# Designing a minibinder for a DUF302 domain-containing protein

A glutamate at the end of a helix, just ahead of a glycine-rich turn, is the most distinctive residue of this site on the target, a DUF302 domain-containing protein from Actinomycetes. All structures and binding outcomes here are computed, so experiments might tell a different story.

Target sequence: MDAYADPDGELGIGTVVHGDFDEVVERTRAAIAEGGFGVLTEIDVTATLRDKLGREIERLLILGACNPAFAAEALDASRDVSLVMPCNVVVREDPALGADAVRVVAMSPAAMGRMAGVAGLGDLMGRAEEMMRGIIGSLE

Starting binder, 64 residues: SLFAFAADQMETIYDYHKKKGKSYEELKGSFEFSLKFFKMMGPSEEDIKQYRKLKKELLELFLQ

In silico complex, binder last:
Amino acid sequence: MDAYADPDGELGIGTVVHGDFDEVVERTRAAIAEGGFGVLTEIDVTATLRDKLGREIERLLILGACNPAFAAEALDASRDVSLVMPCNVVVREDPALGADAVRVVAMSPAAMGRMAGVAGLGDLMGRAEEMMRGIIGSLE
Amino acid sequence: SLFAFAADQMETIYDYHKKKGKSYEELKGSFEFSLKFFKMMGPSEEDIKQYRKLKKELLELFLQ
């Protein structure tokens, strides 16, 4: 199982964007749309931890990004790929890098394919990986 | 349809550019960039035709 810091396979595709958090989120949504994905789910982790536990963390938002044609093809190969979809794109502040540093990290579709262990997904996940690298790269 | 999905994404792109005061050329470039990825989804000729039609309509609207 690939780990986030694994040099032979990355869990995420990421960059650091300097700017206002809300503006980086808007820019990320536009990049996702430009890259052929749609946002299906959204989780405000900061608000959830505050509401449920009274715990404060930096701003952290999870966007569940999906390309429906790729999703349909992956599900045709195996319904179990649903365990690793949609592709999460995490937008979070990084206090260690400074007040205006916002990390944007997408789950690698290739890593998702490896975790799912379904034969025949490699080409599809490679194409999705290229698309996601384009999305993240446009933010740099 | 694949075009219906693309239209939603084109609206997101348009709204962002309008809100941020981006130029016509920036919006046009974003639609051309987005079309590249749309083609990778395997759209029909009709889907592509509708994409280009909506692109033209949105670019015209942007100038108003």
């Amino acid at each position: 199982m690939d780990a986030y810091a694994d040099p032979d396979g990355e869990l995420g595709i990421g960059t650091v964007v300097h700017g206002d958090f809300d503006e980086v989120v808007e820019r990320t949504r536009a990049a996702i749309a430009e890259g052929g994905f749609g946002v299906l789910t959204e989780i405000d982790v900061t608000a959830t931890l505050r509401d449920k536990l009274g715990r404060e963390i930096e701003r952290l938002l999870i966007l569940g990004a999906c390309n429906p044609a790729f999703a349909a093809e992956a599900l045709d190969a195996s319904r179990d790929v649903s365990l690793v979809m949609p592709c999460n794109v995490v937008v979070r502040e990084d206090p260690a890098l400074g007040a205006d540093a916002v990390r944007v990290v997408a789950m690698s579709p290739a890593a998702m394919g490896r975790m799912a262990g379904v034969a025949g997904l490699g080409d599809l996940m490679g194409r999705a990986e290229e698309m996601m690298r384009g999305i993240i790269g446009s933010l740099e | 349809s694949l075009f219906a999905f693309a239209a939603d994404q084109m609206e997101t792109i348009y709204d962002y550019h309008k809100k941020k005061g981006k130029s016509y050329e920036e919006l046009k470039g974003s639609f051309e960039f987005s079309l590249k990825f749309f083609k990778m989804m395997g759209p029909s000729e009709e889907d592509i035709k509708q994409y280009r039609k909506l692109k033209k309509e949105l670019l015209e609207l942007f100038l108003q």

Each trial mutates the baseline, meaning the best design so far.

## Trial 1

Phe5 on binder helix 1 rests against target Gly36, Phe37, Gly38 and Pro68. The binder's own Phe37, on helix 2, meets target Gly35 and Met131. Does a variant with Phe5Ile and Phe37Trp at least match the baseline?

Prediction: No, its computed binding falls short. It has no reliable bound position, so contacts cannot show which mutation is responsible.

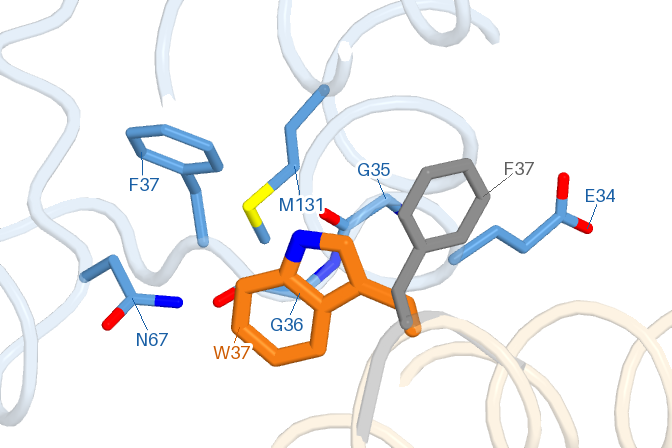
Phe37Trp overlaid on the earlier pose, with the old side chain gray, the new one orange and target residues, including Gly35 and Met131, blue. Only one of the repeated predictions is pictured each time, with dashes for its possible hydrogen bonds; only those that persist from model to model count as bonds in the text.

## Trial 2

Tyr16 on binder helix 1 lies across target Glu26, Arg27 and Ala30. Is Tyr16Glu expected to keep, gain or lose binding?

Prediction: It is likely to lose binding, and no dependable complex emerges. Glutamate removes a broad ring and brings negative charge near target Glu26, either of which could hurt.

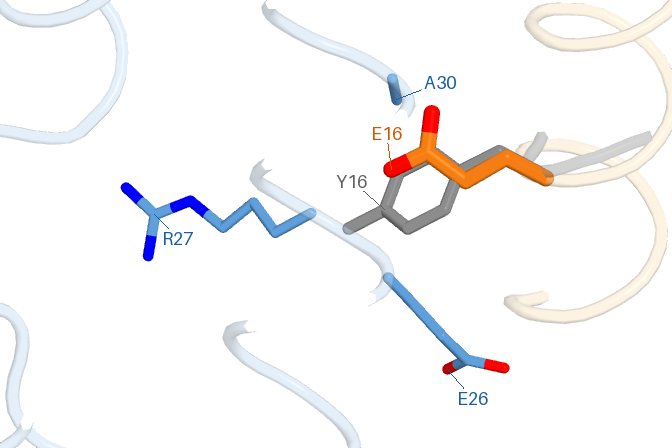
Tyr16Glu overlaid on the earlier pose, beside target Glu26, Arg27 and Ala30.

## Trial 3

Binder Phe37 touches target Gly35 and Met131. Would Phe37Asn be worth keeping?

Prediction: Yes, modelled binding improves greatly, and this becomes the baseline. Asn37 stays against target Gly35 and forms a hydrogen bond to the backbone of Glu34. Helix ends often expose backbone carbonyls, so a small amide probably suits this spot better than a bulky ring that cannot bond to them.

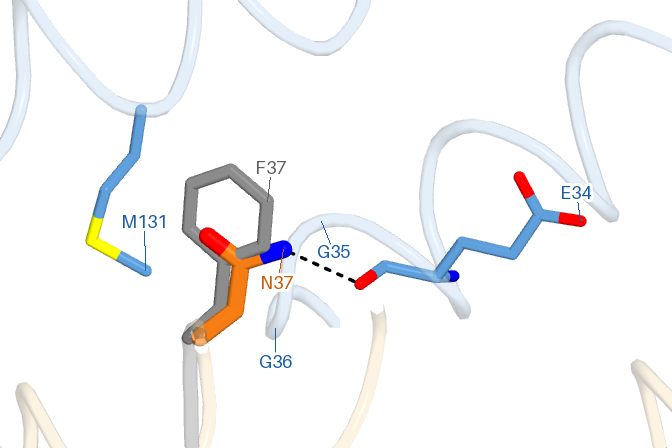
Phe37Asn with target Glu34, Gly35, Gly36 and Met131.

## Trial 4

Binder Lys19 forms a salt bridge with target Glu26, while binder Ser34 grazes target Ala33 and Glu34. A colleague asks how Lys19His with Ser34Arg compares with the baseline. What is your opinion?

Prediction: It is expected to bind far more poorly, and its placement is uncertain. Mostly neutral histidine may forfeit the salt bridge, or arginine may crowd the interface.

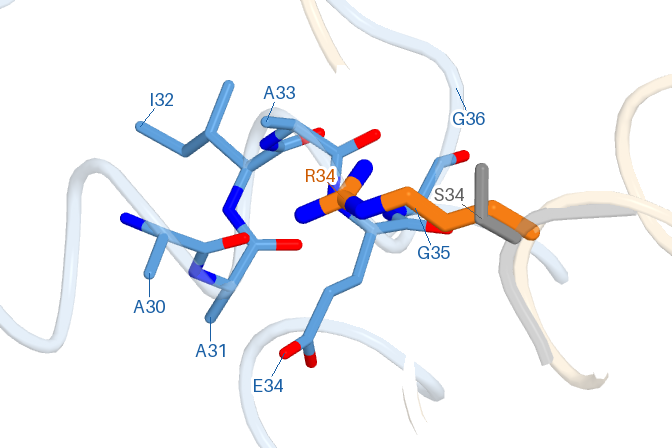
Ser34Arg overlaid on the earlier pose, beside target Ala30 through Gly36.

## Trial 5

Gln9 on binder helix 1 leans on target Ala33, and Ser34 on helix 2 only brushes target Ala33 and Glu34. Is binding preserved, improved or reduced following Gln9Asn and Ser34His?

Prediction: Computed binding is improved, and both mutations join the baseline. Asn9 keeps the Ala33 contact and hydrogen-bonds to the backbone of target Phe37, while His34 settles against target Glu34. The shorter amide seems well placed for the loop, and the ring may fill space that serine leaves open. Either could supply the gain.

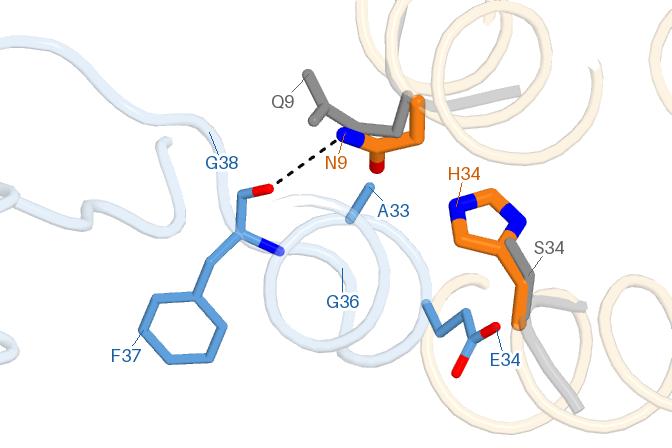
Gln9Asn and Ser34His with target Ala33, Glu34 and Phe37.

## Trial 6

Binder Tyr16 covers target Glu26, Arg27 and Ala30, and Phe33 on binder helix 2 touches target Glu34. Does binding survive Tyr16Ile and Phe33His intact?

Prediction: No, it weakens sharply in the model. His33 still meets target Glu34, but Ile16 touches target Arg29 and Ala30, and binder Lys20 switches its salt bridge from target Glu26 to Glu23. A short, branched side chain may be a poor substitute for the flat ring.

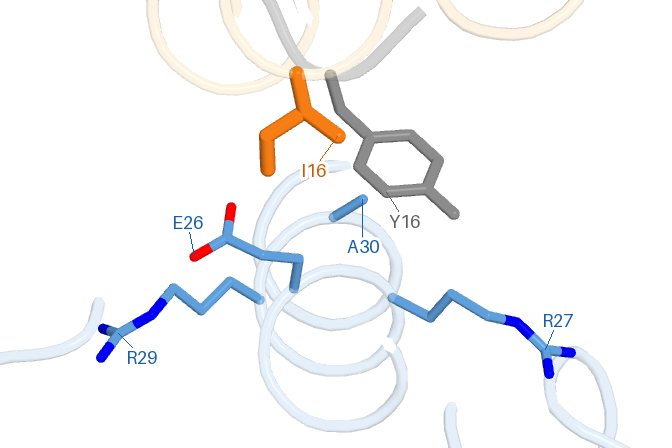
Tyr16Ile with target Glu26, Arg27, Arg29 and Ala30.

## Trial 7

His17 on binder helix 1 scarcely reaches target Glu34, and Arg52 on helix 3 makes no lasting target contact. I need a binder at least as good as the baseline. Does His17Tyr with Arg52Phe clear that bar?

Prediction: Yes, predicted binding roughly matches, though the baseline stays. Tyr17 gains a hydrogen bond to target Glu34, and Phe52 remains off the interface. The new bond may merely replace one to water.

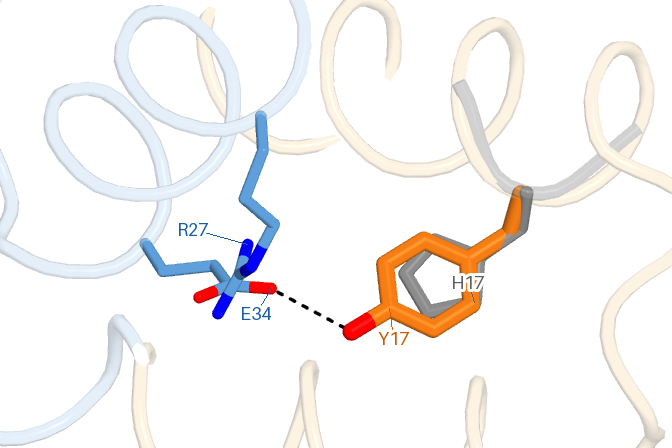
His17Tyr with target Arg27 and Glu34.

## Trial 8

Binder Asn9 touches target Ala33 and bonds to the Phe37 backbone, while binder Tyr16 spans target Glu26, Arg27 and Ala30. Should Asn9Met with Tyr16Ala keep, gain or lose binding?

Prediction: It is likely to lose a great deal, with no trustworthy bound arrangement. Methionine cannot reproduce the amide's hydrogen bond and alanine offers little surface, so both may contribute.

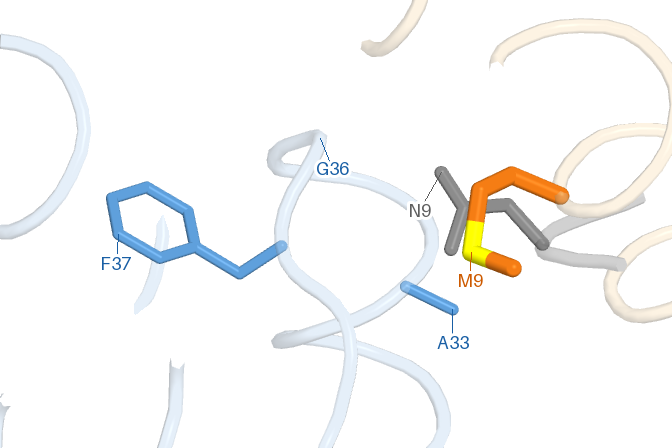
Asn9Met with target Ala33, Gly36 and Phe37.

## Trial 9

Binder Tyr16 rests on target Glu26, Arg27 and Ala30, and Met40 on binder helix 2 meets target Met131. Would Tyr16Glu with Met40Gln be worth adopting?

Prediction: No, modelled binding declines steeply. Glu16 retains only target Ala30, Gln40 just skims target Phe70 and Met131, and binder Lys20 loses its salt bridge to target Glu26. This agrees with Tyr16Glu alone, though the more polar Gln40 may add to the loss.

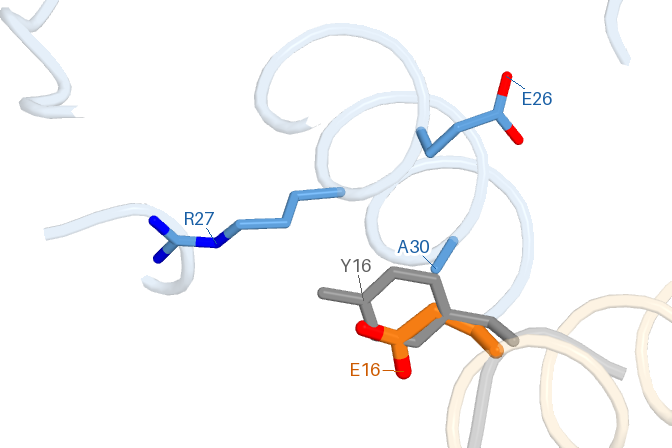
Tyr16Glu with target Glu26, Arg27 and Ala30.

## Trial 10

Binder Phe5 sits against target Gly36 through Gly38 and Pro68, and binder Lys19 pairs with target Glu26. Do Phe5Tyr and Lys19His preserve, improve or reduce binding?

Prediction: Computed binding is about preserved, and neither is carried forward. Tyr5 touches target Gly36 and Pro68 and hydrogen-bonds to the Gly36 and Gly38 backbones, while His19 hardly reaches target Glu26. The new bonds may offset the lost salt bridge, or both effects may be small.

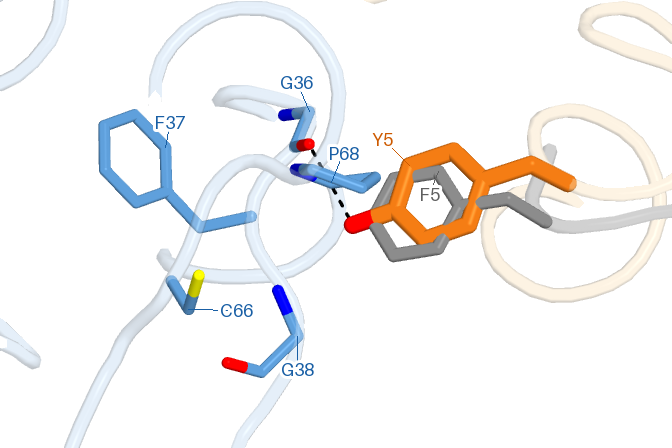
Phe5Tyr with target Gly36, Gly38 and Pro68.

## Trial 11

Binder Asn9 engages target Ala33 and the Phe37 backbone, and binder Tyr16 covers target Glu26, Arg27 and Ala30. Does binding come through Asn9Asp and Tyr16Arg intact?

Prediction: No, it is expected to weaken greatly. Asp9 only grazes target Gly36, and Arg16 keeps just target Ala30. Binder Phe5 leaves target Gly36 through Gly38, although binder Phe33 gains target Gly35 and Ile135, and binder Asn37 bonds to the Gly35 backbone. Losing a hydrogen-bond donor and a ring together may let helix 1 shift.

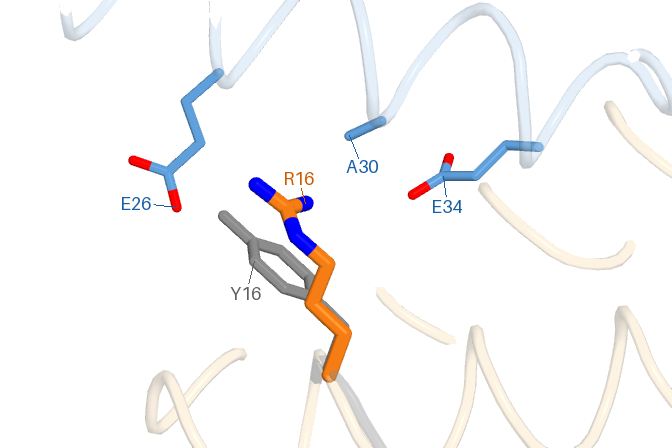
Tyr16Arg near target Glu26, Ala30 and Glu34, with the old binder overlaid on the new pose.

## Trial 12

Binder Phe5 contacts target Gly36 through Gly38 and Pro68, while Ile13 on the same helix touches target Ala33 and Glu34. Is binding expected to rise, fall or hold with Phe5Glu and Ile13Leu?

Prediction: It holds about level in the model, and the baseline stays. Glu5 keeps only target Pro68, while Leu13 reaches target Ala30 as well as Ala33 and Glu34. Either the ring is dispensable or leucine compensates for it.

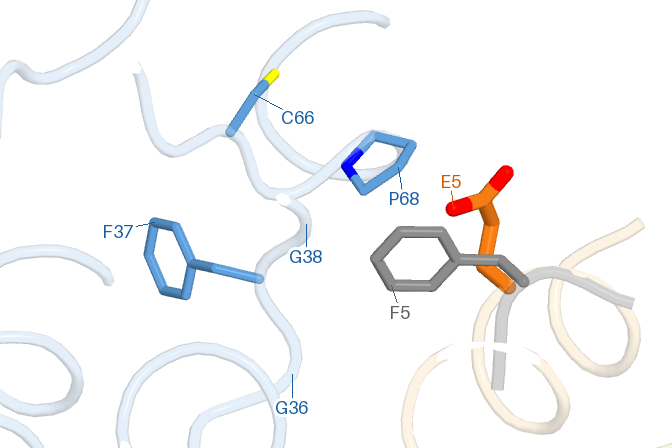
Phe5Glu with target Gly36, Phe37, Gly38 and Pro68.

## Trial 13

Binder Asn9 meets target Ala33 and bonds to the Phe37 backbone, and Ser30 on binder helix 2 hydrogen-bonds to target Glu34. Is Asn9Leu with Ser30Asn at least as good as the baseline?

Prediction: No, predicted binding falls far short, and the binder cannot be placed with confidence. Leucine's inability to bond to the loop is a plausible cause, but Ser30Asn may share the blame.

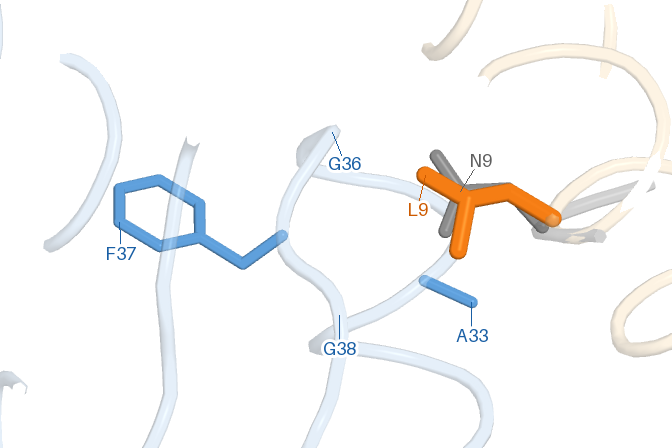
Asn9Leu with target Ala33, Gly36, Phe37 and Gly38.

## Trial 14

Binder Tyr16 lies over target Glu26, Arg27 and Ala30, beside the salt bridge from binder Lys19 to Glu26. Are Tyr16Gln and Lys19Arg expected to keep, gain or lose binding?

Prediction: A large loss is likely. Arg19 maintains the salt bridge, but Gln16 touches only target Ala30. Since glutamine is neutral, the missing ring surface seems a better explanation than charge.

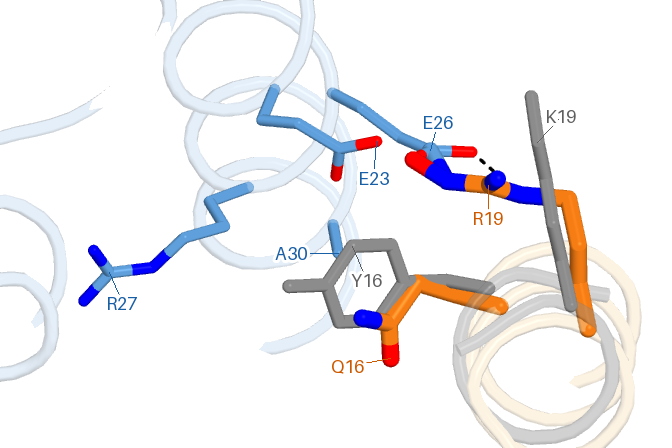
Tyr16Gln and Lys19Arg with target Glu26, Arg27 and Ala30.

## Trial 15

Binder Phe5 rests on target Gly36 through Gly38 and Pro68, and binder Phe33 on target Glu34. Would Phe5Tyr with Phe33Asn be worth keeping?

Prediction: Not especially; computed binding barely changes, so the baseline stands. Tyr5 touches target Gly36 and Pro68 and bonds to the Gly36, Gly38 and Cys66 backbones. Asn33 stays against target Glu34 and adds a hydrogen bond. The cost of stripping water from these polar groups may cancel the benefit.

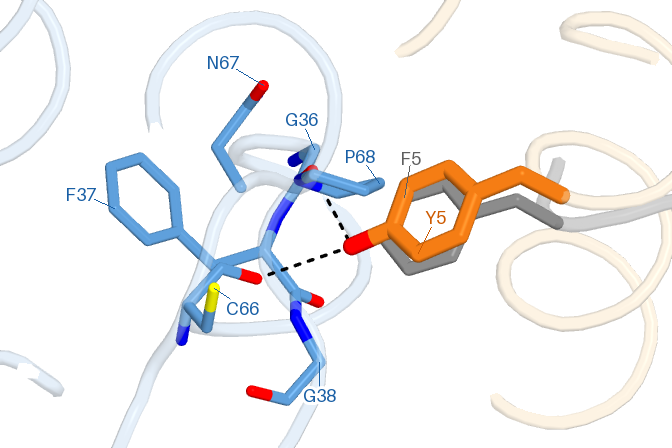
Phe5Tyr with target Gly36, Gly38, Cys66 and Pro68.

## Trial 16

Binder Phe5 meets target Gly36 through Gly38 and Pro68. Binder Asn37 bonds to the target Glu34 backbone and touches Gly35 and Met131. A colleague wonders whether Phe5Trp with Asn37Lys binds more or less strongly than the baseline. What do you think?

Prediction: Far less strongly, as modelled. Trp5 bonds to the target Gly36 backbone and contacts target Phe37, Gly38, Leu40, Cys66 and Pro68, while Lys37 keeps only target Gly35. Losing asparagine's backbone bond may be the main cost, though tryptophan's bulk could also matter.

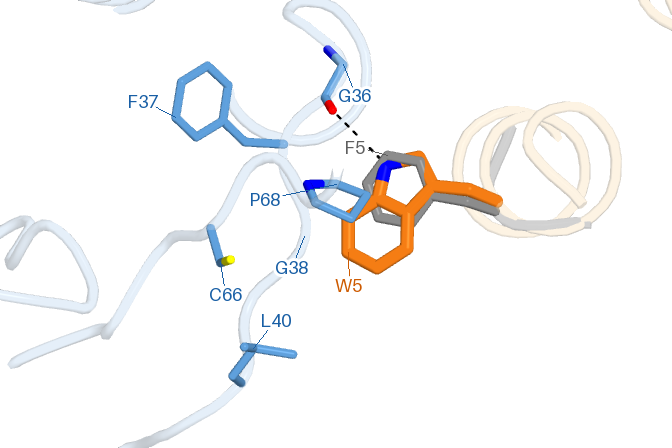
Phe5Trp with target Gly36, Leu40, Cys66 and Pro68.

## Trial 17

Binder Phe5 covers target Gly36 through Gly38 and Pro68, and Met41 on binder helix 2 lies along target Asn67, Pro68 and Ala69. Is binding preserved, improved or reduced following Phe5Asn and Met41Ser?

Prediction: Expected binding is much reduced, with no convincing complex. Both nonpolar partners of target Pro68 become small and polar. Because a variant with Glu5 holds its own, suspicion falls on Met41Ser or on the combined loss.

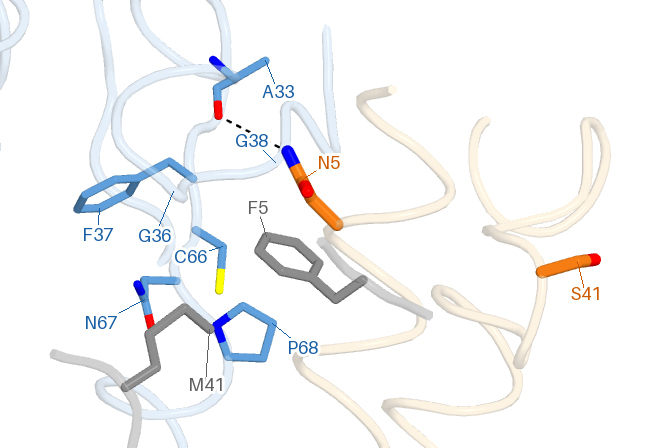
Phe5Asn and Met41Ser with target Gly36, Asn67 and Pro68.

## Trial 18

Binder Ser30 hydrogen-bonds to target Glu34, and binder Phe33 leans on the same residue. Does binding survive Ser30Ala and Phe33Arg intact?

Prediction: Yes, and computed binding improves, so both mutations are kept. Ala30 gives up the hydrogen bond and only brushes target Glu34, while Arg33 lies against that glutamate and forms a salt bridge. The charge pairing probably helps, and alanine may steady the helix, but neither is tested alone.

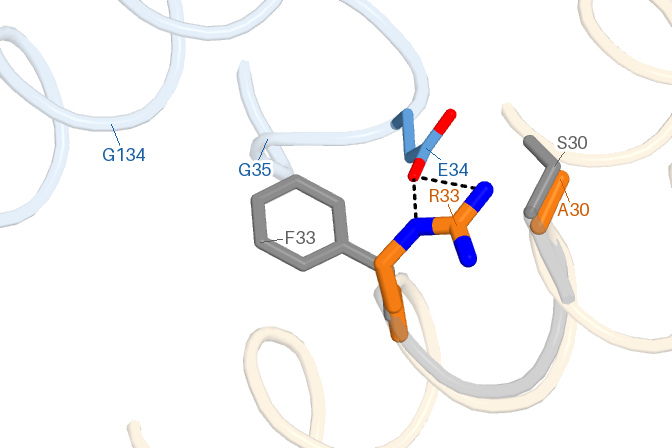
Ser30Ala and Phe33Arg with target Glu34, Gly35 and Gly134.

## What this target wants from a binder

The best design carries Gln9Asn, Ser30Ala, Phe33Arg, Ser34His and Phe37Asn. It is predicted to bind far better than the start, through a confidently modelled interface.

Final sequence: SLFAFAADNMETIYDYHKKKGKSYEELKGAFERHLKNFKMMGPSEEDIKQYRKLKKELLELFLQ

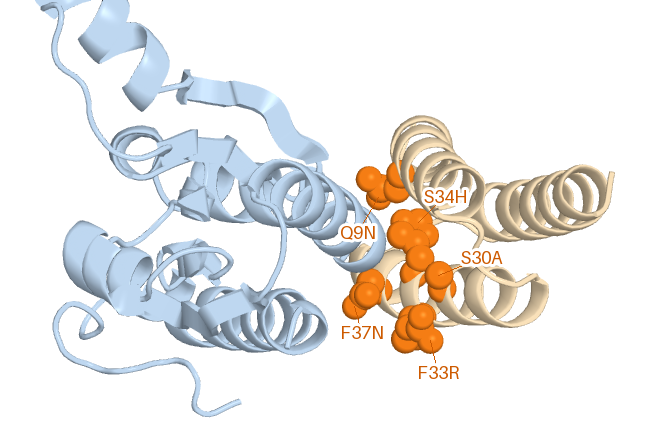
The whole final complex, with the target pale blue, the binder pale orange and side chains that differ from the start as orange spheres.

The predictions favor small amides that reach the target's backbone around its glycine-rich turn. Binder Asn37, bonded to target Glu34, has the clearest support, since it brings a large gain alone. Binder Asn9 plays a similar role at target Phe37. Around target Glu34 itself, the favored binder has a positive Arg33 and a His34 ring, though these, like Asn9, arrive in paired mutations.

The predictions also favor keeping the aromatic binder Tyr16 across target Glu26, Arg27 and Ala30, as every variant that replaces it fares worse. Binder Lys19 and Lys20 pair with target Glu26, binder Thr12 and Ile13 cover target Ala33, and binder Met40 and Met41 supply nonpolar contact with target Met131 and Pro68, respectively. Binder position 5 is more accommodating, with tyrosine or glutamate appearing in variants that match the baseline.

The models argue against losing Tyr16 and, less certainly, against bulky or long side chains at binder position 37, nonpolar or acidic ones at position 9, and stripping the nonpolar cover from target Pro68. Extra hydrogen bonds do not by themselves guarantee better predicted binding.